Engineer: The target is glutaredoxin: MDTQQRIKQIVDENQVVLFMKGNAQFPMCGFSGRAVQVLKACGVDQFKTVNVLEDDEIRQGIKEFSNWPTIPQLYVKGEFVGGSDIMMEMYQSGELQQLFAAA

The starting nanobody, numbered sequentially, is: QVQLQESGGGLVQAGGSLRLSCAASGSISSMIRITWYRQAPGKQREWVATMLGSGRAYYASSVEGRFTLSRDNAKNTVYLQMNSLKPEDTAVYYCNLRDRPGSYWGQGTQVTVSS

Predicted structure:
Amino acid sequence: MDTQQRIKQIVDENQVVLFMKGNAQFPMCGFSGRAVQVLKACGVDQFKTVNVLEDDEIRQGIKEFSNWPTIPQLYVKGEFVGGSDIMMEMYQSGELQQLFAAA
Amino acid sequence: QVQLQESGGGLVQAGGSLRLSCAASGSISSMIRITWYRQAPGKQREWVATMLGSGRAYYASSVEGRFTLSRDNAKNTVYLQMNSLKPEDTAVYYCNLRDRPGSYWGQGTQVTVSS
């Protein structure tokens, strides 16, 4: 499918991708805002954002791509890592920091 | 519902090796991640290692180079190979599995490393 291939290209071409509502400067929901803050707290200052509010095909397609029902969604080196709740759990345990340090 | 059972713990001399198993009651081929934690008496639970759904693994700095994750999807089991064990590795080891519907924990397996 074109949408699934478009998503795969985005996540394969960028080391860190966050599918979110809004963008990093202006998140449009609390979960998306929290995800941005967690990435910045890990020292990840440059990451690709995809604003799903601008593309309904991507918004619905990303849920199928990951088999994960919610936004935001974090991808690292082409792999789905989690949404806002998983990112927070990983940050609190030190796991997320180590994921980025092992690059 | 998925149930997890850790095994393979025991008493080992410093420098020795153990292989822990985390066996799931259902398929792990669709898991998002399996994570090992450990907890020594009187200390906070500590992240040890994670395997993502792809099989990509990463490790806490305290165990990197000594511990290796692997999996056998046919047996629905993830393994933690622990080499060059130190007394500081003494703890109860727990596995946690995340999939789309949930988060599941095992009961833990004791690892004791004597000097």
């Amino acid at each position: 499918m074109d949408t699934q291939q478009r998503i795969k290209q985005i996540v394969d071409e960028n080391q860190v991708v966050l599918f979110m509502k809004g963008n990093a400067q202006f998140p449009m929901c609390g979960f998306s805002g929290r995800a941005v803050q967690v990435l910045k707290a890990c020292g990840v200052d440059q990451f690709k954002t995809v604003n799903v509010l601008e593309d309904d095909e991507i918004r619905q397609g990303i849920k199928e791509f990951s088999n994960w029902p919610t936004i935001p969604q974090l991808y690292v080196k082409g792999e789905f890592v989690g949404g806002s709740d998983i990112m927070m759990e990983m940050y609190q345990s030190g796991e997320l920091q180590q994921l980025f340090a092992a690059a | 519902q998925v149930q997890l059972q850790e095994s393979g713990g025991g008493l080992v001399q410093a420098g020795g090796s153990l292989r822990l198993s985390c066996a799931a009651s259902g398929s792990i081929s669709s898991m998002i991640r399996i994570t090992w934690y450990r907890q020594a008496p009187g200390k906070q639970r500590e992240w040890v290692a994670t395997m993502l759904g792809s099989g990509r693994a990463y490790y806490a700095s305290s165990v990197e180079g000594r511990f290796t994750l692997s999996r056998d999807n046919a047996k629905n089991t993830v393994y933690l190979q622990m080499n060059s064990l130190k007394p500081e590795d003494t703890a109860v080891y727990y596995c946690n599995l995340r999939d789309r519907p949930g988060s599941y924990w095992g009961q833990g397996t004791q690892v004791t490393v004597s000097s």

Analyst: Every structure and binding outcome here is a computational prediction, not a measurement.

Engineer: Take isoleucine in place of the binder's Tyr58 and threonine in place of Asp99. In CDR2, Tyr58 hydrogen-bonds to the target's Glu95 and lies against its Leu99; in CDR3, Asp99 grazes the target's Trp68. Does this mutant bind less well than the start?

Analyst: No, it is predicted to bind better and becomes the reference. Ile58 still contacts both helix residues, Thr99 makes no lasting contact, and the binder's Thr35 gains a hydrogen bond to Glu95. Shedding a negative charge may suit this acidic surface, though neither mutation is isolated.

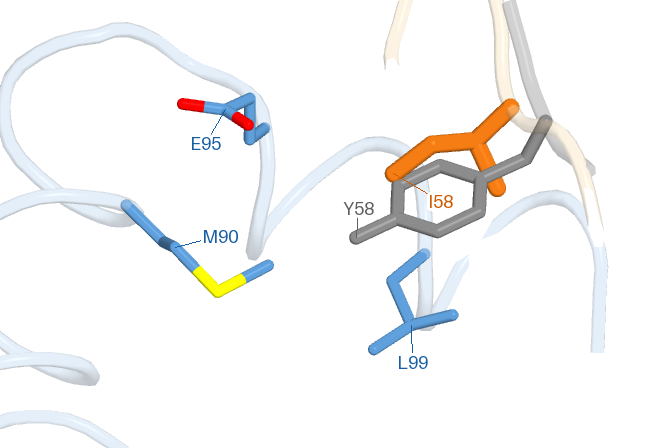
Isoleucine replacing Tyr58 near the target's Met90, Glu95 and Leu99, with old side chain gray, new orange and target residues blue. In every panel, a dashed line is a polar contact in that particular model; only those that persist from model to model count as bonds in the text.

Engineer: In CDR2, Leu52 rests on the target's strand residue Glu79, and Ser54 hydrogen-bonds to it. Do valine in place of Leu52 and asparagine in place of Ser54 cost us anything?

Analyst: Yes, much predicted binding is lost. Both new residues only brush Glu79. Valine probably reaches too little, and asparagine fails to reproduce serine's hydrogen bonds.

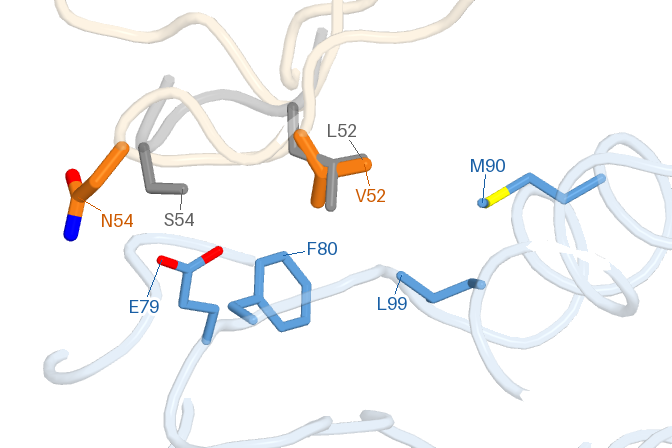
Valine at 52 and asparagine at 54, with the target's Glu79, Phe80, Met90 and Leu99.

Engineer: CDR1's Arg33 forms salt bridges with the target's Glu89 and Glu95, while CDR3's Arg100 lies on its Trp68 and Pro69. Do alanine in place of Arg33 and histidine in place of Arg100 undermine the reference?

Analyst: No, the mutant keeps pace in the predictions, though the reference stays. Ala33 loses the bridges, and His100 keeps both contacts. New backbone hydrogen bonds to the target's Asn67 and Glu79 may compensate.

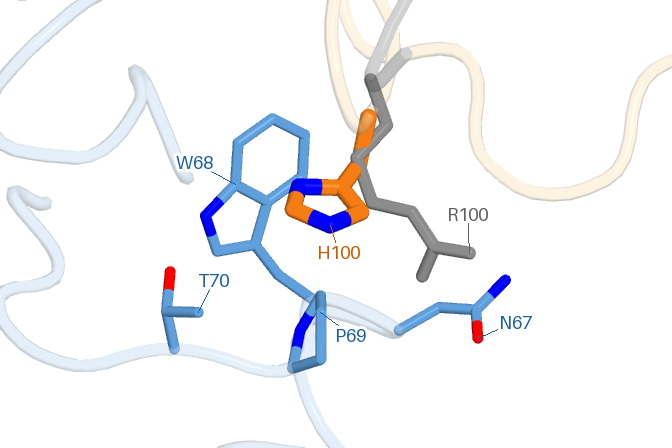
Histidine replacing Arg100, with the target's Asn67, Trp68, Pro69 and Thr70.

Engineer: The backbone of CDR2's Tyr59 hydrogen-bonds to the target's Gln98; CDR3's Arg98 contacts its Ile86 and pairs with its Glu89. What follows from serine in place of Tyr59 and lysine in place of Arg98?

Analyst: Predicted binding weakens. The backbone bond and salt bridge survive, so the contacts explain little, although Lys98 packs less against Glu89 and the binder's Arg56 nears the target's similarly charged Lys77.

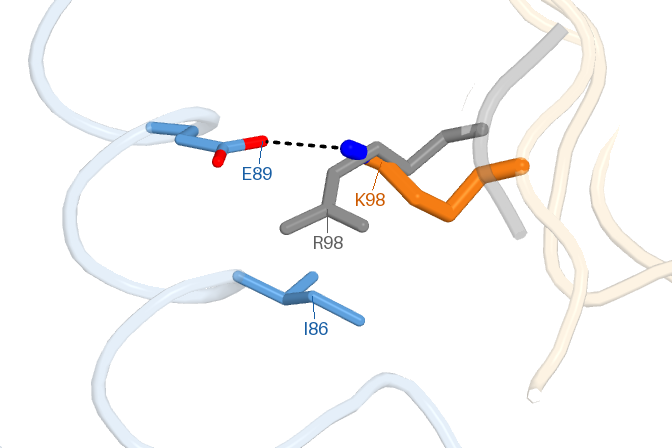
Lysine replacing Arg98, with the target's Ile86 and Glu89.

Engineer: CDR2's Thr50 hydrogen-bonds to the target's Glu95, and Leu52 meets its Glu79. Does arginine in place of both Thr50 and Leu52 hurt?

Analyst: Yes, predicted binding suffers badly, and no reliable arrangement of the complex emerges. The charges look complementary, but two long side chains probably cannot fit here.

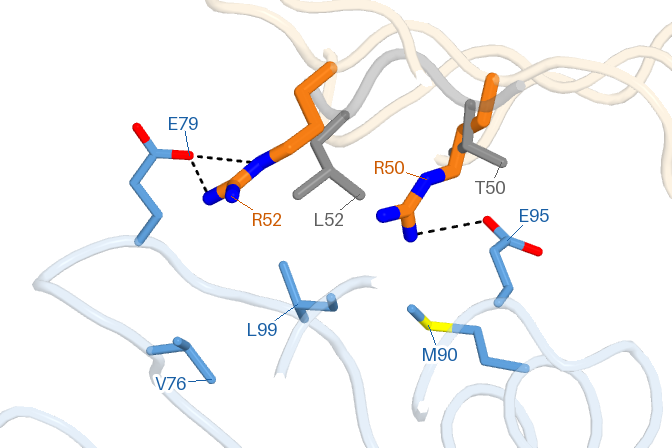
Arginines at 50 and 52, with the target's Val76, Glu79, Met90, Glu95 and Leu99.

Engineer: Consider leucine in place of Arg33, which also touches the target's Met90, and phenylalanine in place of Leu52, beside its Glu79. Does that bind less well?

Analyst: Yes, far less well by prediction. Leu33 keeps Met90 without the salt bridges, and Phe52 reaches the target's Leu99, but the binder shifts and its framework Trp47 leaves the target's Gly94 and Glu95. Since losing Arg33 was tolerated earlier, the bulky ring is a plausible cause.

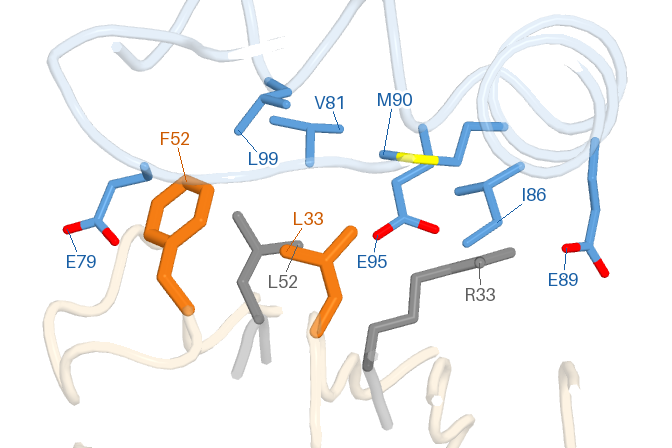
Leucine at 33 and phenylalanine at 52, with the target's Glu79, Glu89, Met90, Glu95 and Leu99.

Engineer: Is there a cost to glycine in place of Leu52, against the target's Glu79, with lysine in place of Arg100, against its Trp68 and Pro69?

Analyst: Yes, a large predicted loss. Lys100 preserves those contacts, but Gly52 hardly reaches Glu79, and the binder's Thr35 loses its hydrogen bond. Removing leucine likely leaves a gap.

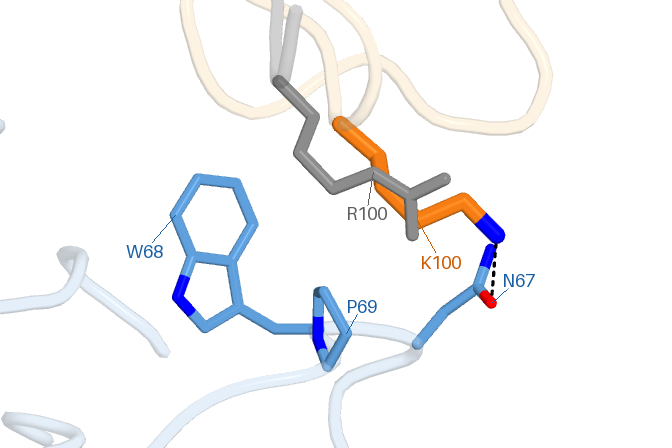
Lysine replacing Arg100, with the target's Asn67, Trp68 and Pro69.

Engineer: CDR1's Thr35 hydrogen-bonds to the target's Glu95, while CDR2's Arg56 skims residues including its Lys77 and Glu79. Do valine in place of Thr35 and leucine in place of Arg56 undermine the reference?

Analyst: Yes, the modelled binding is worse. Leu56 settles against the target's Leu99, but the binder's Leu52 loses Glu79. Valine has threonine's shape without its hydroxyl, probably leaving Glu95 short of a partner.

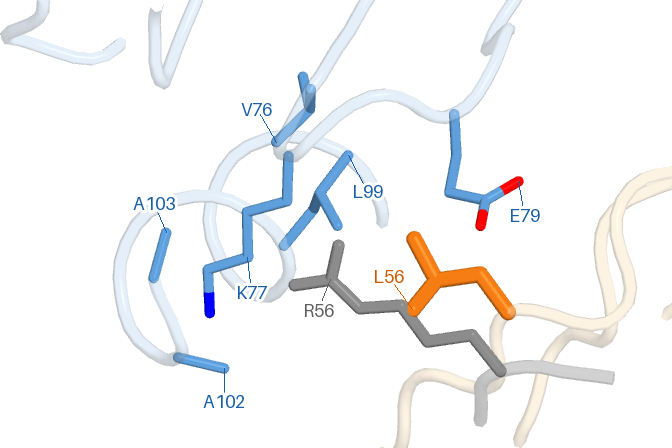
Leucine replacing Arg56, with the target's Val76, Lys77, Glu79 and Leu99.

Engineer: CDR1's Ile32 sits on the target's Trp68 and Ile86; CDR2's Ala57 has no stable contact. What happens with leucine in place of Ile32 and threonine in place of Ala57?

Analyst: Predicted binding strengthens, making this the reference. Leu32 contacts the target's Trp68 and Phe80, while Thr57 stays uninvolved. The binder's Leu52 gains the target's Leu99, and its Gly53 backbone bonds to Glu79. Leucine may fit the aromatic pair better, though threonine could help indirectly.

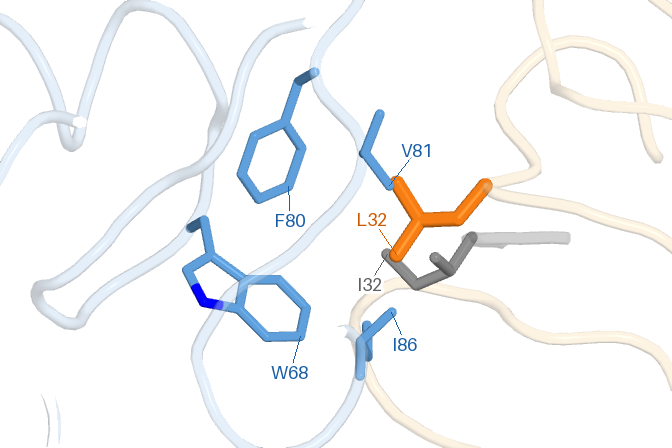
Leucine replacing Ile32, with the target's Trp68, Phe80, Val81 and Ile86.

Engineer: Arg56 now bonds to the target's Val76 backbone, touches its Lys77 and pairs with its Glu79; Arg33 still bridges its Glu89 and Glu95. Do serine in place of Arg33 and leucine in place of Arg56 hurt?

Analyst: Yes, severely, in the predictions. Ser33 holds no contact, and Leu56 only grazes the target's Leu99. Removing two positive charges facing glutamates likely costs too much.

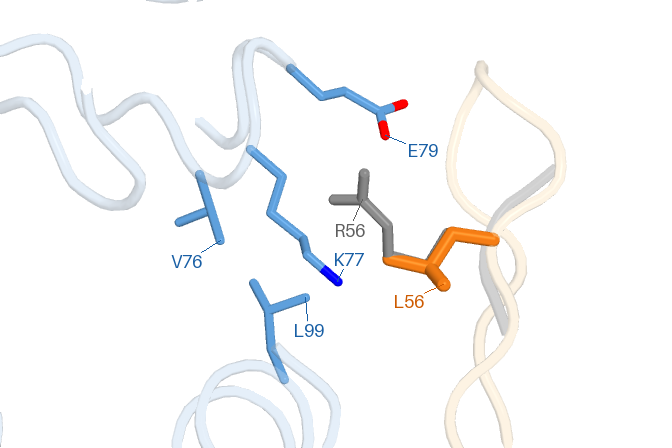
Leucine replacing Arg56, with the target's Val76, Lys77, Glu79 and Leu99.

Engineer: Take isoleucine in place of Leu32, on the target's Trp68 and Phe80, and alanine in place of Ser54, bonded to its Glu79. Does this mutant bind less well?

Analyst: Yes, it is expected to. Ile32 trades Phe80 for the target's Ile86. Ala54 touches Glu79 without hydrogen bonds, and the binder's Leu52 and Gly53 lose their hold, suggesting serine helps seat CDR2.

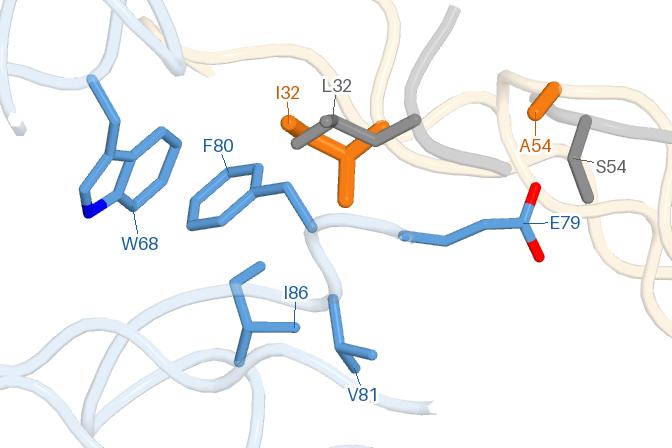
Isoleucine at 32 and alanine at 54, with the target's Trp68, Glu79, Phe80 and Ile86.

Engineer: Thr50 bonds to the target's Glu95, and Arg98 pairs with its Glu89. Do isoleucine in place of Thr50 and lysine in place of Arg98 cost anything?

Analyst: Yes, predicted binding falls sharply, with no dependable placement of the binder. Lys98 previously allowed one, so suspicion falls on Ile50, larger than threonine and lacking its hydroxyl.

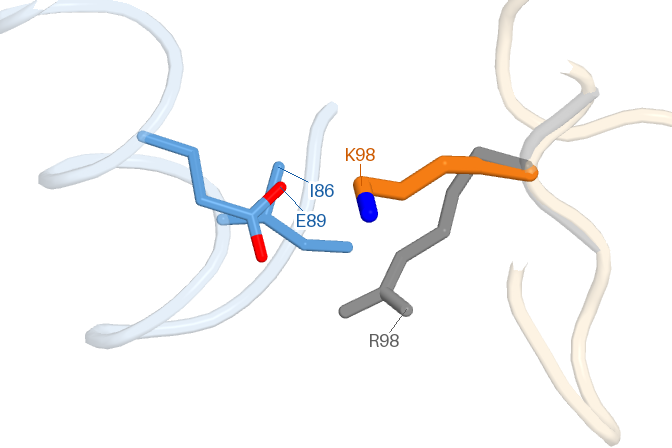
Lysine replacing Arg98 near the target's Ile86 and Glu89, with the mutant overlaid on the reference pose.

Engineer: Do phenylalanine in place of Leu32, on the target's Trp68 and Phe80, and glycine in place of Arg98, on its Ile86 and Glu89, undermine the reference?

Analyst: Yes, greatly, as modelled. Phe32 keeps both aromatics and adds Ile86, but Gly98 loses contact, and the binder's Arg33 also releases Glu89. Extra packing apparently cannot replace those charge pairs.

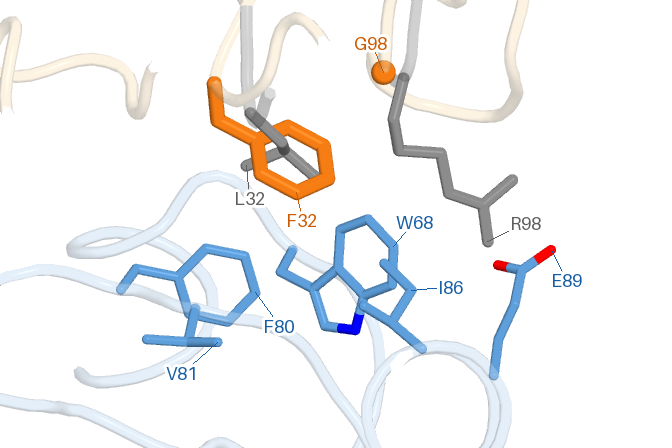
Phenylalanine at 32 and glycine at 98, with the target's Trp68, Phe80, Ile86 and Glu89.

Engineer: Leu52 spans the target's Glu79 and Leu99; Arg100 bonds to its Ser66 backbone and touches its Asn67 and Trp68. What follows from isoleucine in place of Leu52 and tyrosine in place of Arg100?

Analyst: Computed binding weakens. Tyr100 lies on the target's Trp68 and Pro69, while Ile52 merely brushes its Phe80, and CDR2 loses backbone bonds to Glu79. Side-chain shape seems to matter at 52, beyond hydrophobicity.

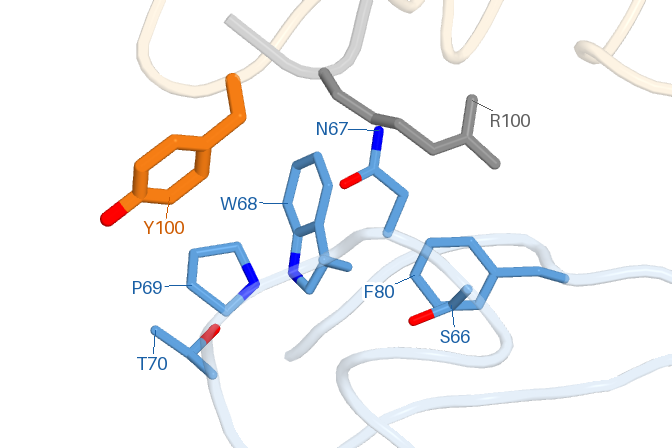
Tyrosine replacing Arg100, with the target's Ser66, Asn67, Trp68 and Pro69.

Engineer: Do aspartate in place of Leu32, on the target's Trp68 and Phe80, and tryptophan in place of Tyr59, backbone-bonded to its Gln98, hurt?

Analyst: Yes, predicted binding is far worse. Asp32 disengages, Trp59 scarcely meets Gln98, and the binder's Arg33 loses both salt bridges. A carboxylate probably suits that aromatic patch poorly.

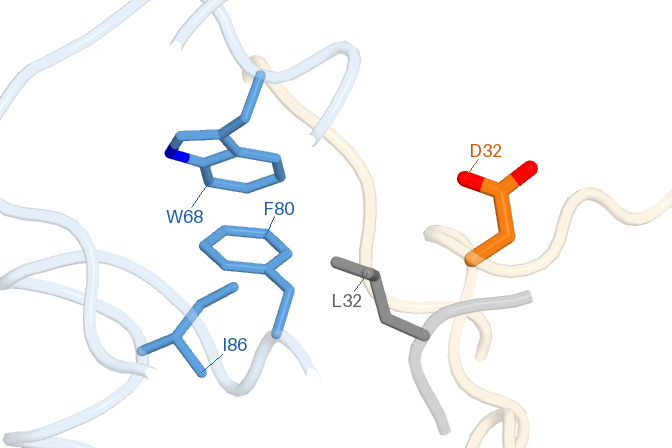
Aspartate replacing Leu32, with the target's Trp68, Phe80 and Ile86.

Engineer: Leu52 and Ser54 both contact the target's Glu79. With threonine in place of Leu52 and aspartate in place of Ser54, does the mutant bind less well?

Analyst: Yes, much less well by prediction. Thr52 barely reaches Glu79. Asp54 keeps the backbone bond but puts a negative charge beside that glutamate, likely causing repulsion.

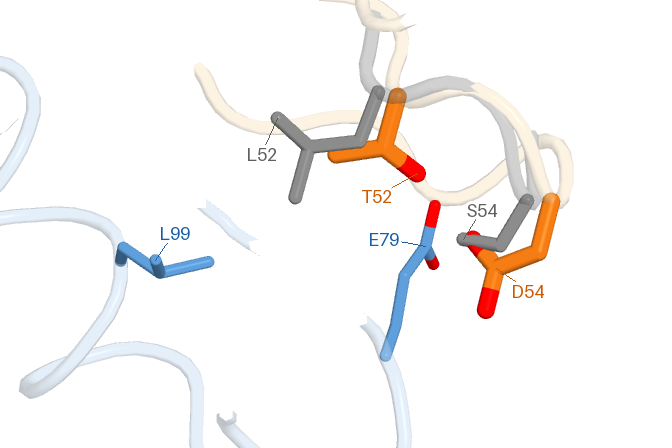
Threonine at 52 and aspartate at 54, with the target's Glu79 and Leu99.

Engineer: Which design is best overall?

Analyst: The one carrying Leu32, Thr57, Ile58 and Thr99, predicted to bind far better than the start, with a confidently modelled interface: QVQLQESGGGLVQAGGSLRLSCAASGSISSMLRITWYRQAPGKQREWVATMLGSGRTIYASSVEGRFTLSRDNAKNTVYLQMNSLKPEDTAVYYCNLRTRPGSYWGQGTQVTVSS

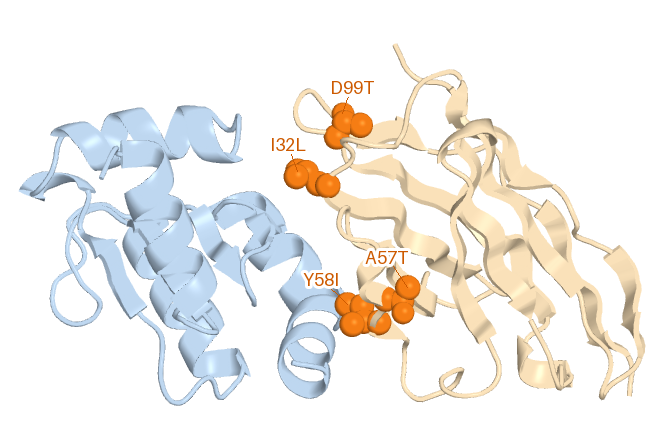
The final complex, with target pale blue, binder pale orange and side chains differing from the start as orange spheres.

Engineer: What does this target want from a binder?

Analyst: The predictions favor hydrogen-bond donors and positive charges facing its glutamates: the binder's Thr35 and Thr50 at Glu95, Ser54 and Arg56 at Glu79, and Arg98 at Glu89. They also favor well-fitted hydrophobic side chains: the binder's Leu32 on the target's Trp68 and Phe80, its Leu52 and Ile58 on the target's Leu99, and its Trp47 around the target's Gly94.

The binder's Arg33 and Arg100 were replaceable together in one mutant. Mutations came in pairs, so individual effects remain inferences, but the predictions argue against replacing Leu52, enlarging Thr50, or putting aspartate at binder positions 32 or 54.